# Designing a minibinder against RimI

The target is RimI from Cyclobacteriaceae, an enzyme that acetylates ribosomal protein S18.

Target sequence: MIDIIPANVEDLIHVQSIAHRTWPHTFGEILSPEQIRYMLNWMYSLETLEKQASDGYLFFLAEENGENLGFTGIEVNQEPGKTKIHKIYILPTAQGKGIGKKLIQAIKDIALENKQISLSLNVNKYNTGAIAFYEYLGFVNIKEEVIDIGNGYVMDDYVFELKL

Starting binder, 65 residues in three helices: NTAFLIYVAKVVKMLTKEQRKEYQKVLAKAQSEVKKAKSPEEREAKKAEAKKTVTDLLDAMEAQQ

Here is the predicted structure of the unmutated complex.
């Protein structure tokens, strides 16, 4: 049985671990190894994760029998009425168990109770598997963004939205 | 489980930084007790206890708002 649970501060090392174990699979054919390393070290340092949690991100883990299989990091009301899904990753070995759908459903329920009118997320435009998954769940591509992430790197993203 | 996650998200967003630190400490301790479970049945019982502990704390913190 897969449970969605709040992540505590001691769990942020597990969030970091899942990100490091997932990103090479997700982005290895999209981004250089150098860019992946840069982004993981910057975005998933424990200092960054702790600051995000302190600043209002809510982190949740997908857990089965004591094992952390995936996580999400969200921001309720990042813009008025919009909940932003900043982070959502599932271990490659745990894919196909409906974990992504369970995480999204939990986020939808949280957003609805907090009177939000939509969910939004960014997805790399070459991440075709994730795009197909979000479209299946009813997200719609509403715009493209090119995000300067420093050190000469960019992210080419679609912004996807699910109206609640 | 969903009702618990909804409540956590609702209350934690309104907490001060100091209250969030206390919430994190209580949550970590409660989740540590779940990890000590020796059977599936004990694990489910400890999960229910953890939810109650955290809910009681958040109730008290919300009442202070």
């Amino acid at each position: 049985m897969i449970d969605i649970i709040p992540a505590n501060v001691e769990d942020l090392i597990h969030v970091q671990s899942i990100a490091h174990r997932t990103w090479p699979h997700t982005f290895g054919e999209i981004l250089s190894p150098e860019q992946i390393r840069y982004m993981l070290n910057w975005m998933y340092s424990l200092e960054t994760l702790e600051k995000q949690a302190s600043d209002g991100y809510l982190f949740f883990l997908a857990e089965e029998n004591g094992e952390n299989l995936g996580f999400t990091g969200i921001e309720v009301n990042q813009e008025p009425g919009k909940t932003k899904i900043h982070k959502i990753y599932i271990l490659p070995t745990a894919q196909g168990k409906g974990i992504g759908k369970k995480l999204i459903q939990a986020i939808k329920d949280i957003a609805l109770e907090n009177k939000q009118i939509s969910l939004s997320l960014n997805v790399n435009k070459y991440n075709t598997g994730a795009i197909a998954f979000y479209e299946y769940l009813g997200f719609v591509n509403i715009k493209e963004e090119v995000i300067d992430i420093g050190n000469g790197y960019v992210m080419d993203d679609y912004v996807f939205e699910l109206k609640l | 489980n969903t009702a618990f996650l909804i409540y956590v998200a609702k209350v934690v967003k309104m907490l001060t930084k100091e209250q969030r630190k206390e919430y994190q400490k209580v949550l970590a301790k409660a989740q540590s007790e779940v990890k000590k479970a020796k059977s599936p049945e004990e694990r489910e019982a400890k999960k229910a206890e953890a939810k109650k502990t955290v809910t009681d704390l958040l109730d008290a913190m919300e009442a202070q708002q």

The site spans the target's first strand and following turn (Asp3 to Asp11), nearby strand residues Leu58, Phe60 and Val76, and a helix bearing Asp109, Ile110 and Glu113. All structures and binding outcomes here are computed, not measured. Each round makes swaps in the reference, the best binder so far.

## Round 1

Binder Ala9 rests on target Ile110, Arg20 hydrogen-bonds to target Ser54's backbone, and Gln31 to target Pro6 and Asn8. How does Ala9Arg/Arg20Met/Gln31Asn compare with the reference in predicted affinity?

It falls far short, with no reliable pose. A long, charged side chain may not fit against Ile110, and methionine cannot replace arginine's hydrogen bond.

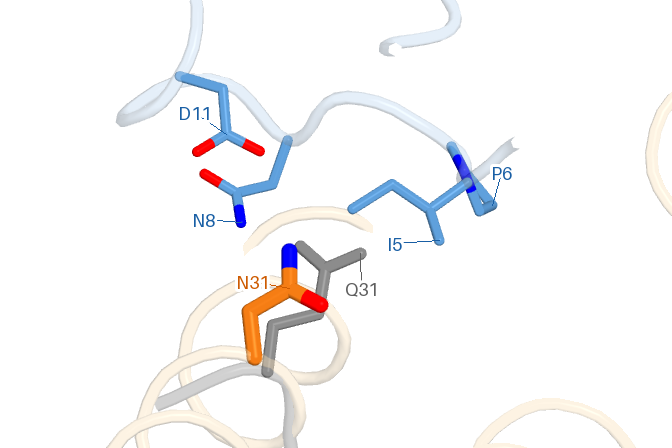
Gln31Asn, overlaid on the earlier pose near target Pro6, Asn8 and Asp11, with the old side chain gray, the new orange and target residues blue. Each close-up shows one of several predicted models, with close polar atoms joined by dashes; only those that persist from model to model count as bonds in the text.

## Round 2

Binder Asn1 hydrogen-bonds to target Ile4's backbone, and Leu27 lies against target Pro6 and Asn8. Would Asn1Ser/Leu27Ile leave predicted binding unaffected?

No, it drops sharply, and the binder's placement becomes uncertain. Isoleucine branches closer to the backbone and may fit poorly, though serine could share the blame.

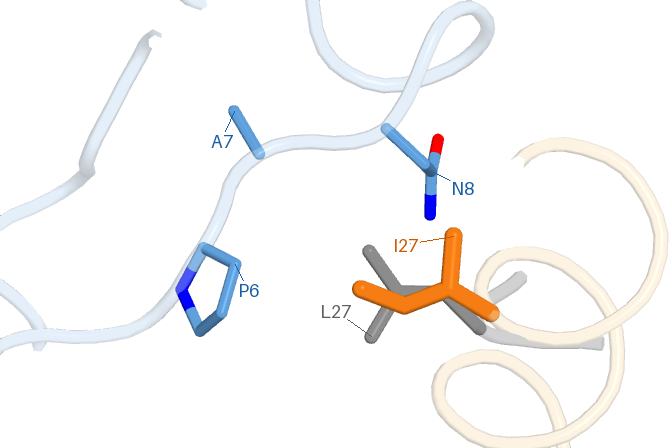
Leu27Ile beside target Pro6, Ala7 and Asn8.

## Round 3

In the binder's first helix, Phe4 touches target Pro6 and Ala9 touches target Ile110. Does Phe4Leu/Ala9Met favour or disfavour modelled binding?

It strongly disfavours it, leaving no convincing complex. Both larger residues tried at position 9 accompany large losses, suggesting limited room, although neither is tested alone.

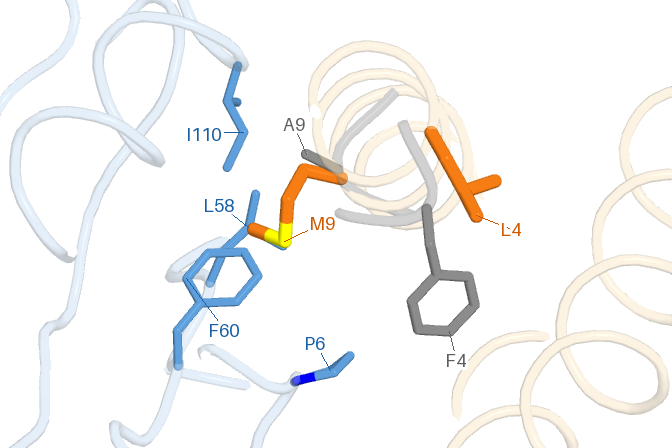
Phe4Leu/Ala9Met on the earlier pose, with target Pro6, Leu58, Phe60 and Ile110.

## Round 4

Binder Val11 has no steady contact, while Lys13 touches target Val76 and hydrogen-bonds to its backbone. Would you expect Val11Glu/Lys13Ile to loosen the hold?

No, the predicted hold tightens, and this becomes the reference. Ile13 meets target Leu58 and Val76, a nonpolar pair that plausibly suits it better than lysine, while Glu11 makes no lasting contact. Binder Lys10 also gains a salt bridge to target Glu113, and Asn1 loses its hydrogen bond.

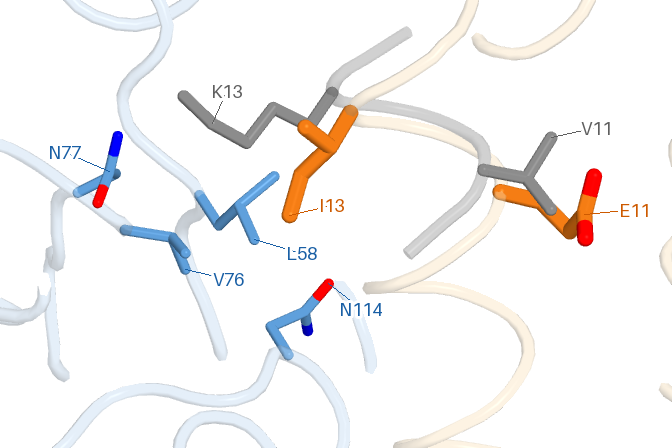
Val11Glu/Lys13Ile with target Leu58, Val76, Asn77 and Asn114.

## Round 5

Binder Leu5 nestles among target Ile4, Ile5, Pro6 and Phe60; Gln24 touches target Asn8 and hydrogen-bonds to Val9's backbone. How does Leu5Met/Gln24Met compare in computed affinity?

It is far weaker, with no dependable pose. Methionine may fill leucine's space less snugly, and at position 24 it lacks the hydrogen-bonding amide.

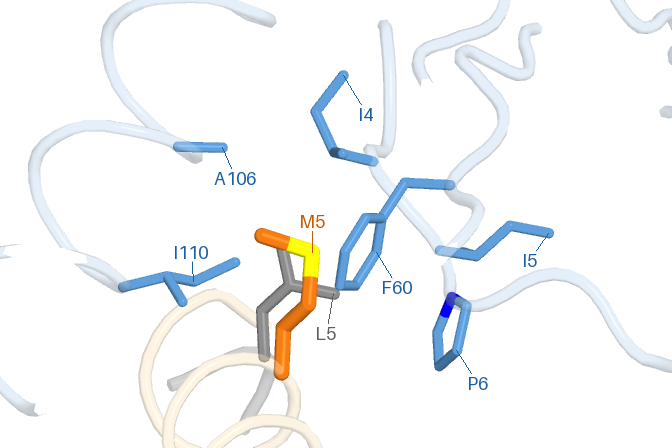
Leu5Met among target Ile4, Ile5, Pro6, Phe60 and Ile110.

## Round 6

Binder Leu5 occupies that same hydrophobic patch, and Ala28 sits against target Asn8. Is predicted binding indifferent to Leu5Phe/Ala28Asp?

No, it falls steeply, and no trustworthy arrangement emerges. The ring may be too bulky for the patch, while aspartate brings charge near an acidic stretch of the target.

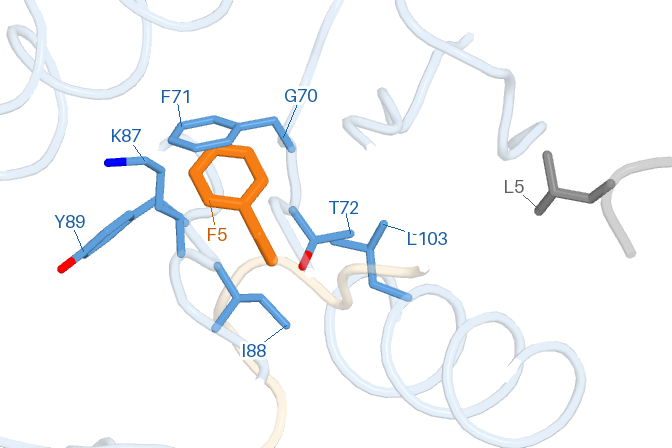
Leu5Phe on the earlier pose, with target Phe71, Ile88, Tyr89 and Leu103.

## Round 7

Binder Thr2 touches target Asp109, Ile6 touches target Asp109 and Glu113, and Tyr7 has no regular partner. Does Thr2Ser/Ile6Ala/Tyr7Phe help or hinder modelled binding?

It helps, and all three swaps carry forward. Ser2 adds a hydrogen bond to target Asp109, Ala6 keeps both of isoleucine's partners, and Phe7 remains uninvolved. Smaller side chains may let the helices settle together, but the contributions cannot be separated.

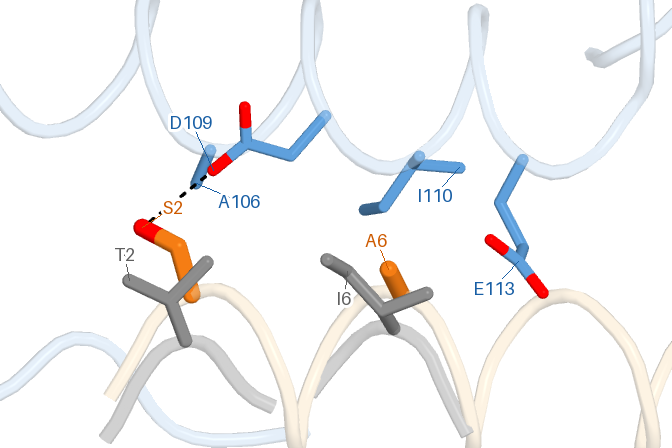
Thr2Ser/Ile6Ala facing target Ala106, Asp109, Ile110 and Glu113.

## Round 8

Binder Val8 grazes target Pro6, Gln31 bonds to target Pro6 and Asn8, and Arg43 brushes target Asn65 and Gly66. Should Val8Ile/Gln31Pro/Arg43Glu weaken the predicted grip?

Yes, greatly, and the pose becomes doubtful. Proline is the likeliest cause, since it removes glutamine's hydrogen bonds and tends to disrupt helices.

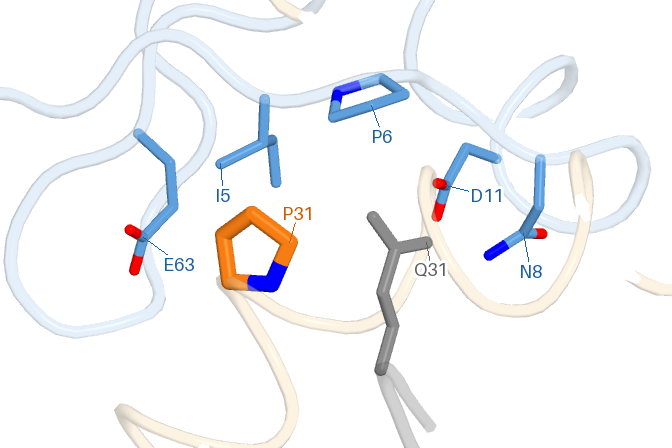
Gln31Pro on the earlier pose, near target Pro6, Asn8 and Asp11.

## Round 9

Binder Ala6 contacts target Asp109 and Glu113, and Tyr23 only skims target Pro6. Where does Ala6Ile/Tyr23Leu stand in predicted affinity?

It lands far below the reference, without a settled pose. The contacts do not explain this, since earlier references accommodate Ile6. Tyr23 may support the binder's own fold.

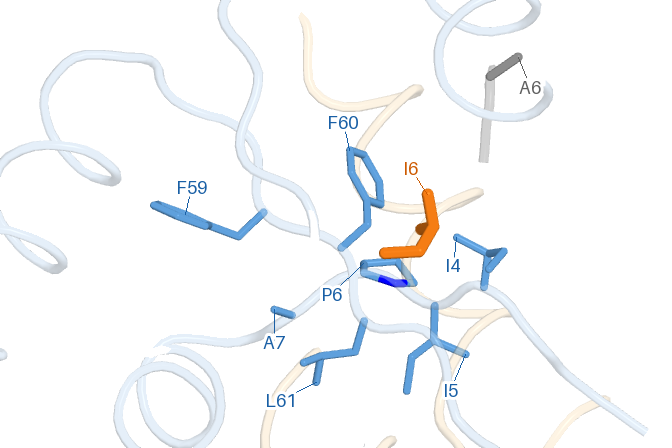
Ala6Ile on the earlier pose, with target Ile4, Ile5, Pro6 and Phe60.

## Round 10

Binder Ala9 meets target Ile110, Ile13 meets target Leu58 and Val76, and Leu27 meets target Pro6 and Asn8. Would Ala9Arg/Ile13Gln/Leu27Tyr leave computed binding unchanged?

No, it plunges, and no credible complex forms. Three nonpolar side chains become bulkier or more polar at once, probably spoiling their fit.

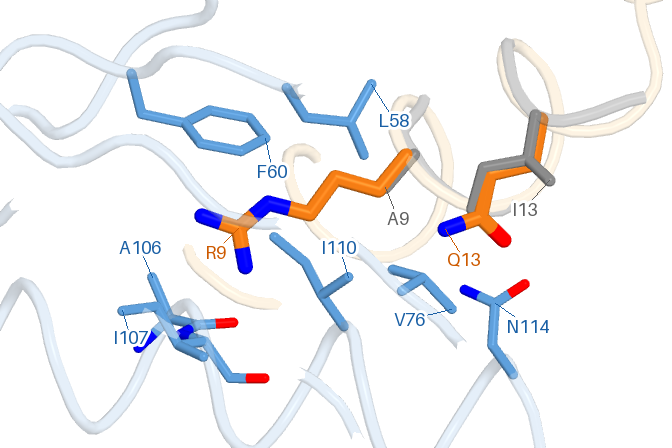
Ala9Arg/Ile13Gln on the earlier pose, near target Leu58, Val76 and Ile110.

## Round 11

Binder Lys35, in the second helix, forms a salt bridge with target Asp11, while Glu62 has no steady contact. Does Lys35Arg/Glu62Arg favour or disfavour predicted binding?

It favours it and gives a new reference. Arg35 pairs with both target Asp11 and Glu63, probably thanks to its broader charged group. Arg62 finds no partner, though its charge could help near this acidic surface.

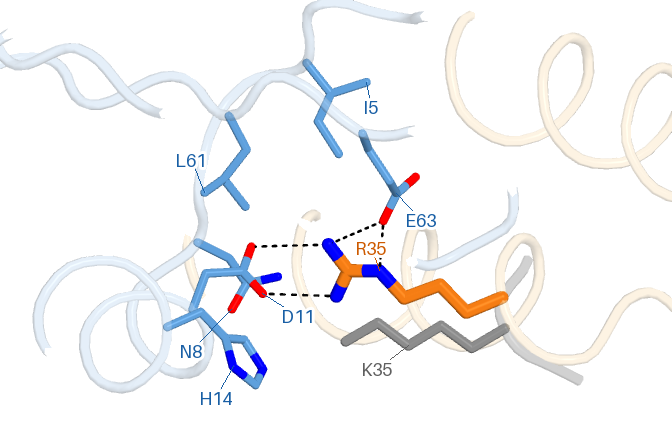
Lys35Arg with target Asn8, Asp11, His14 and Glu63.

## Round 12

Binder Leu5 now reaches target Ile110 as well as its earlier partners, and Ala6 touches target Ile110 and Glu113. Would you expect Leu5Lys/Ala6Arg to loosen the hold?

Yes, the modelled hold loosens drastically, with no clear pose. Burying lysine in a hydrophobic patch is probably costly, and arginine may crowd the target helix.

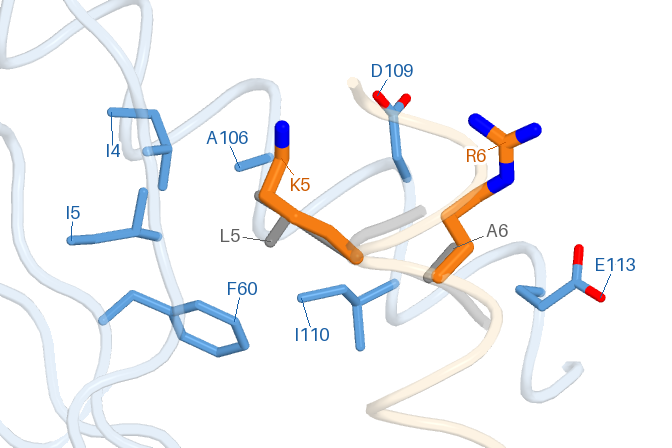
Leu5Lys/Ala6Arg near target Ile4, Phe60, Ile110 and Glu113.

## Round 13

Binder Arg20 bonds to target Ser54's backbone, and Gln31 to target Pro6's backbone and Asn8. How does Arg20Lys/Gln31Asn measure up in predicted affinity?

It falls short. Lys20 only grazes Ser54, while Asn31 keeps the Pro6 bond but trades Asn8 for target Asp11. Binder Arg43 and Lys47 gain contacts with target Asn65 and Asp3, apparently too little to offset the shorter side chains' losses.

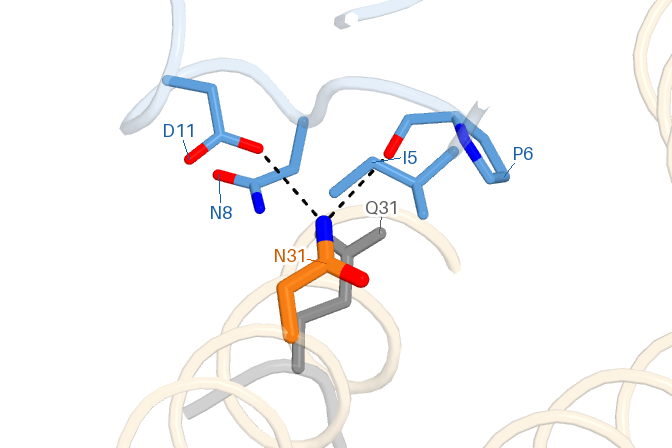
Gln31Asn beside target Pro6, Asn8 and Asp11.

## Round 14

Binder Ile13 covers target Leu58 and Val76, Gln24 touches target Asn8 and bonds to Val9's backbone, and Glu44 brushes target Met1. Is modelled binding unaffected by Ile13Val/Gln24Asn/Glu44Lys?

No, it drops a long way. Val13 scarcely reaches Leu58, Asn24 keeps Val9 but loses Asn8, and Lys44 has no steady partner. Binder Arg35 also releases target Glu63. Shortening two interface side chains likely costs packing.

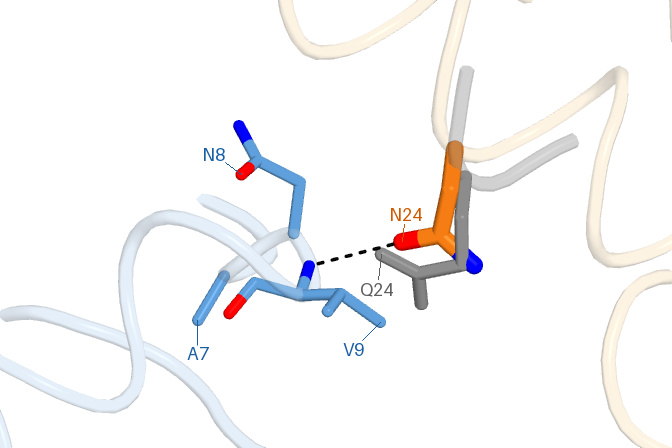
Gln24Asn beside target Ala7, Asn8 and Val9.

## Round 15

In the binder's third helix, Arg43 and Glu44 lightly touch target Gly66 and Met1, respectively. Does Arg43Tyr/Glu44Leu help or hinder predicted binding?

It hinders it, although Tyr43 gains a hydrogen bond to target Asp3. Leu44 makes no lasting contact. The contacts leave the loss unexplained, though removing a positive charge near target acids may matter.

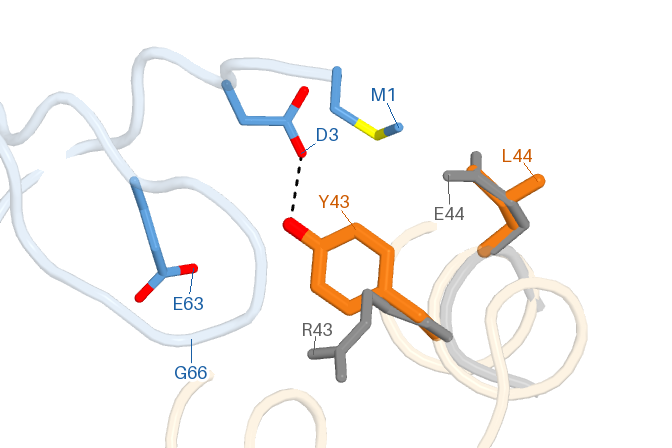
Arg43Tyr/Glu44Leu near target Met1, Asp3, Glu63 and Gly66.

## Round 16

Binder Met14 and Ser32 have no steady target contacts, and Glu44 skims target Met1. Should Met14Gln/Ser32Ala/Glu44Lys weaken the computed grip?

No, it is about the same, and the reference stays. None of the new residues engages the target consistently. Binder Lys47 takes over Arg35's salt bridge to target Glu63, perhaps an even trade. This tolerance suggests Glu44Lys is not the main problem in round 14.

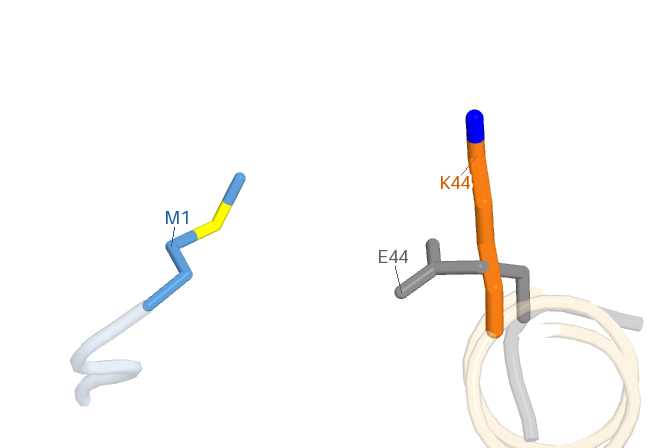
Glu44Lys near target Met1.

## Round 17

Binder Gln24 and Gln31 hydrogen-bond along the target's Pro6 to Val9 stretch, while Glu44 grazes target Met1. How does Gln24Ser/Gln31Ser/Glu44Tyr compare in predicted affinity?

It trails far behind, with no reliable placement. Serine is probably too short to make the glutamines' contacts.

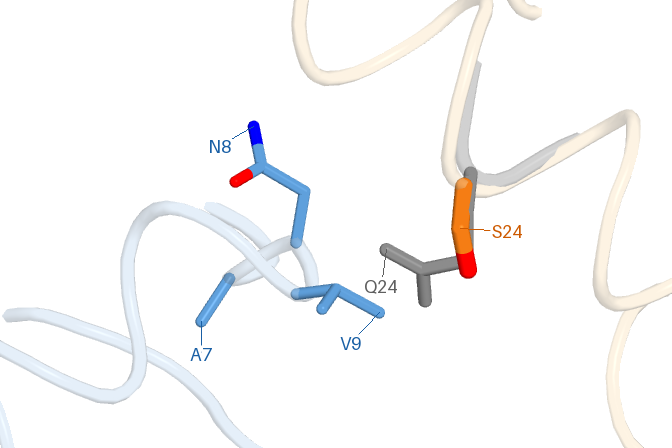
Gln24Ser beside target Ala7, Asn8 and Val9.

## Round 18

Binder Arg20 bonds to target Ser54's backbone, Ala28 rests on target Asn8, and Glu44 brushes target Met1. Would Arg20Tyr/Ala28Asp/Glu44Gln leave modelled binding unaffected?

No, it falls sharply. Tyr20 merely grazes target Ala53, Gln44 has no steady contact, and binder Arg35 loses target Glu63. Asp28 hydrogen-bonds to Asn8 but also touches target Glu10, where like charges may repel and compound the loss of arginine's bond.

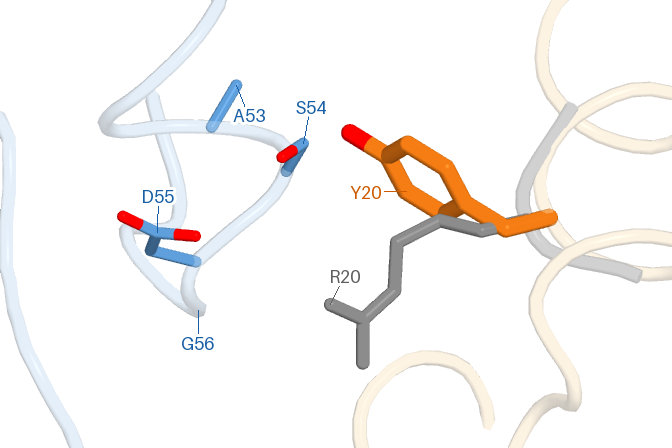
Arg20Tyr beside target Ala53, Ser54, Asp55 and Gly56.

## What this target wants

The best design is round 11's, carrying Thr2Ser/Ile6Ala/Tyr7Phe/Val11Glu/Lys13Ile/Lys35Arg/Glu62Arg. It is predicted to bind far better than the starting design, with a confidently modelled interface.

Final sequence: NSAFLAFVAKEVIMLTKEQRKEYQKVLAKAQSEVRKAKSPEEREAKKAEAKKTVTDLLDAMRAQQ

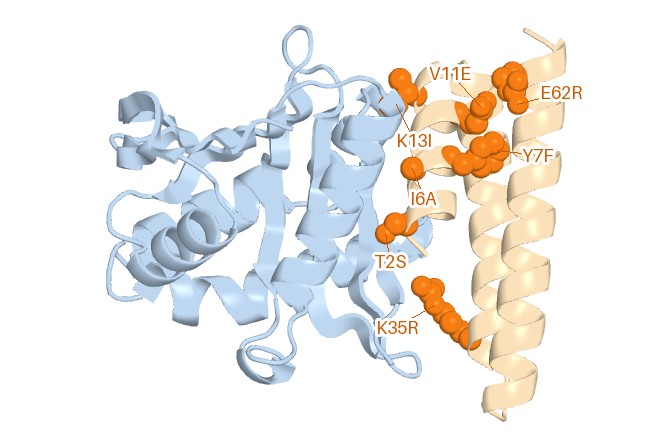
The final complex, with the target pale blue, the binder pale orange and side chains that differ from the start as orange spheres.

Because swaps come in groups, preferences at single positions are inferences. On the binder's first helix, the predictions favour Leu5 in the target's hydrophobic patch around Phe60, small Ala6 and Ala9 against target Ile110, and nonpolar Val12 and Ile13 over target Leu58. Ser2 supplies a hydrogen bond to target Asp109.

On the second helix, they favour Leu27 and Ala28 for packing near target Asn8, and long hydrogen-bonding side chains at Arg20, Gln24 and Gln31 to reach the target's backbone. Positive charges complete the interface: binder Lys10 pairs with target Glu113, Arg35 with target Asp11 and Glu63, and Lys47 with target Asp3.

The predictions argue against replacing the binder's Leu5, enlarging Ala9, shortening Ile13 or the hydrogen-bonding side chains, and placing an acid at 28 or proline at 31. An extra hydrogen bond does not by itself ensure better predicted binding.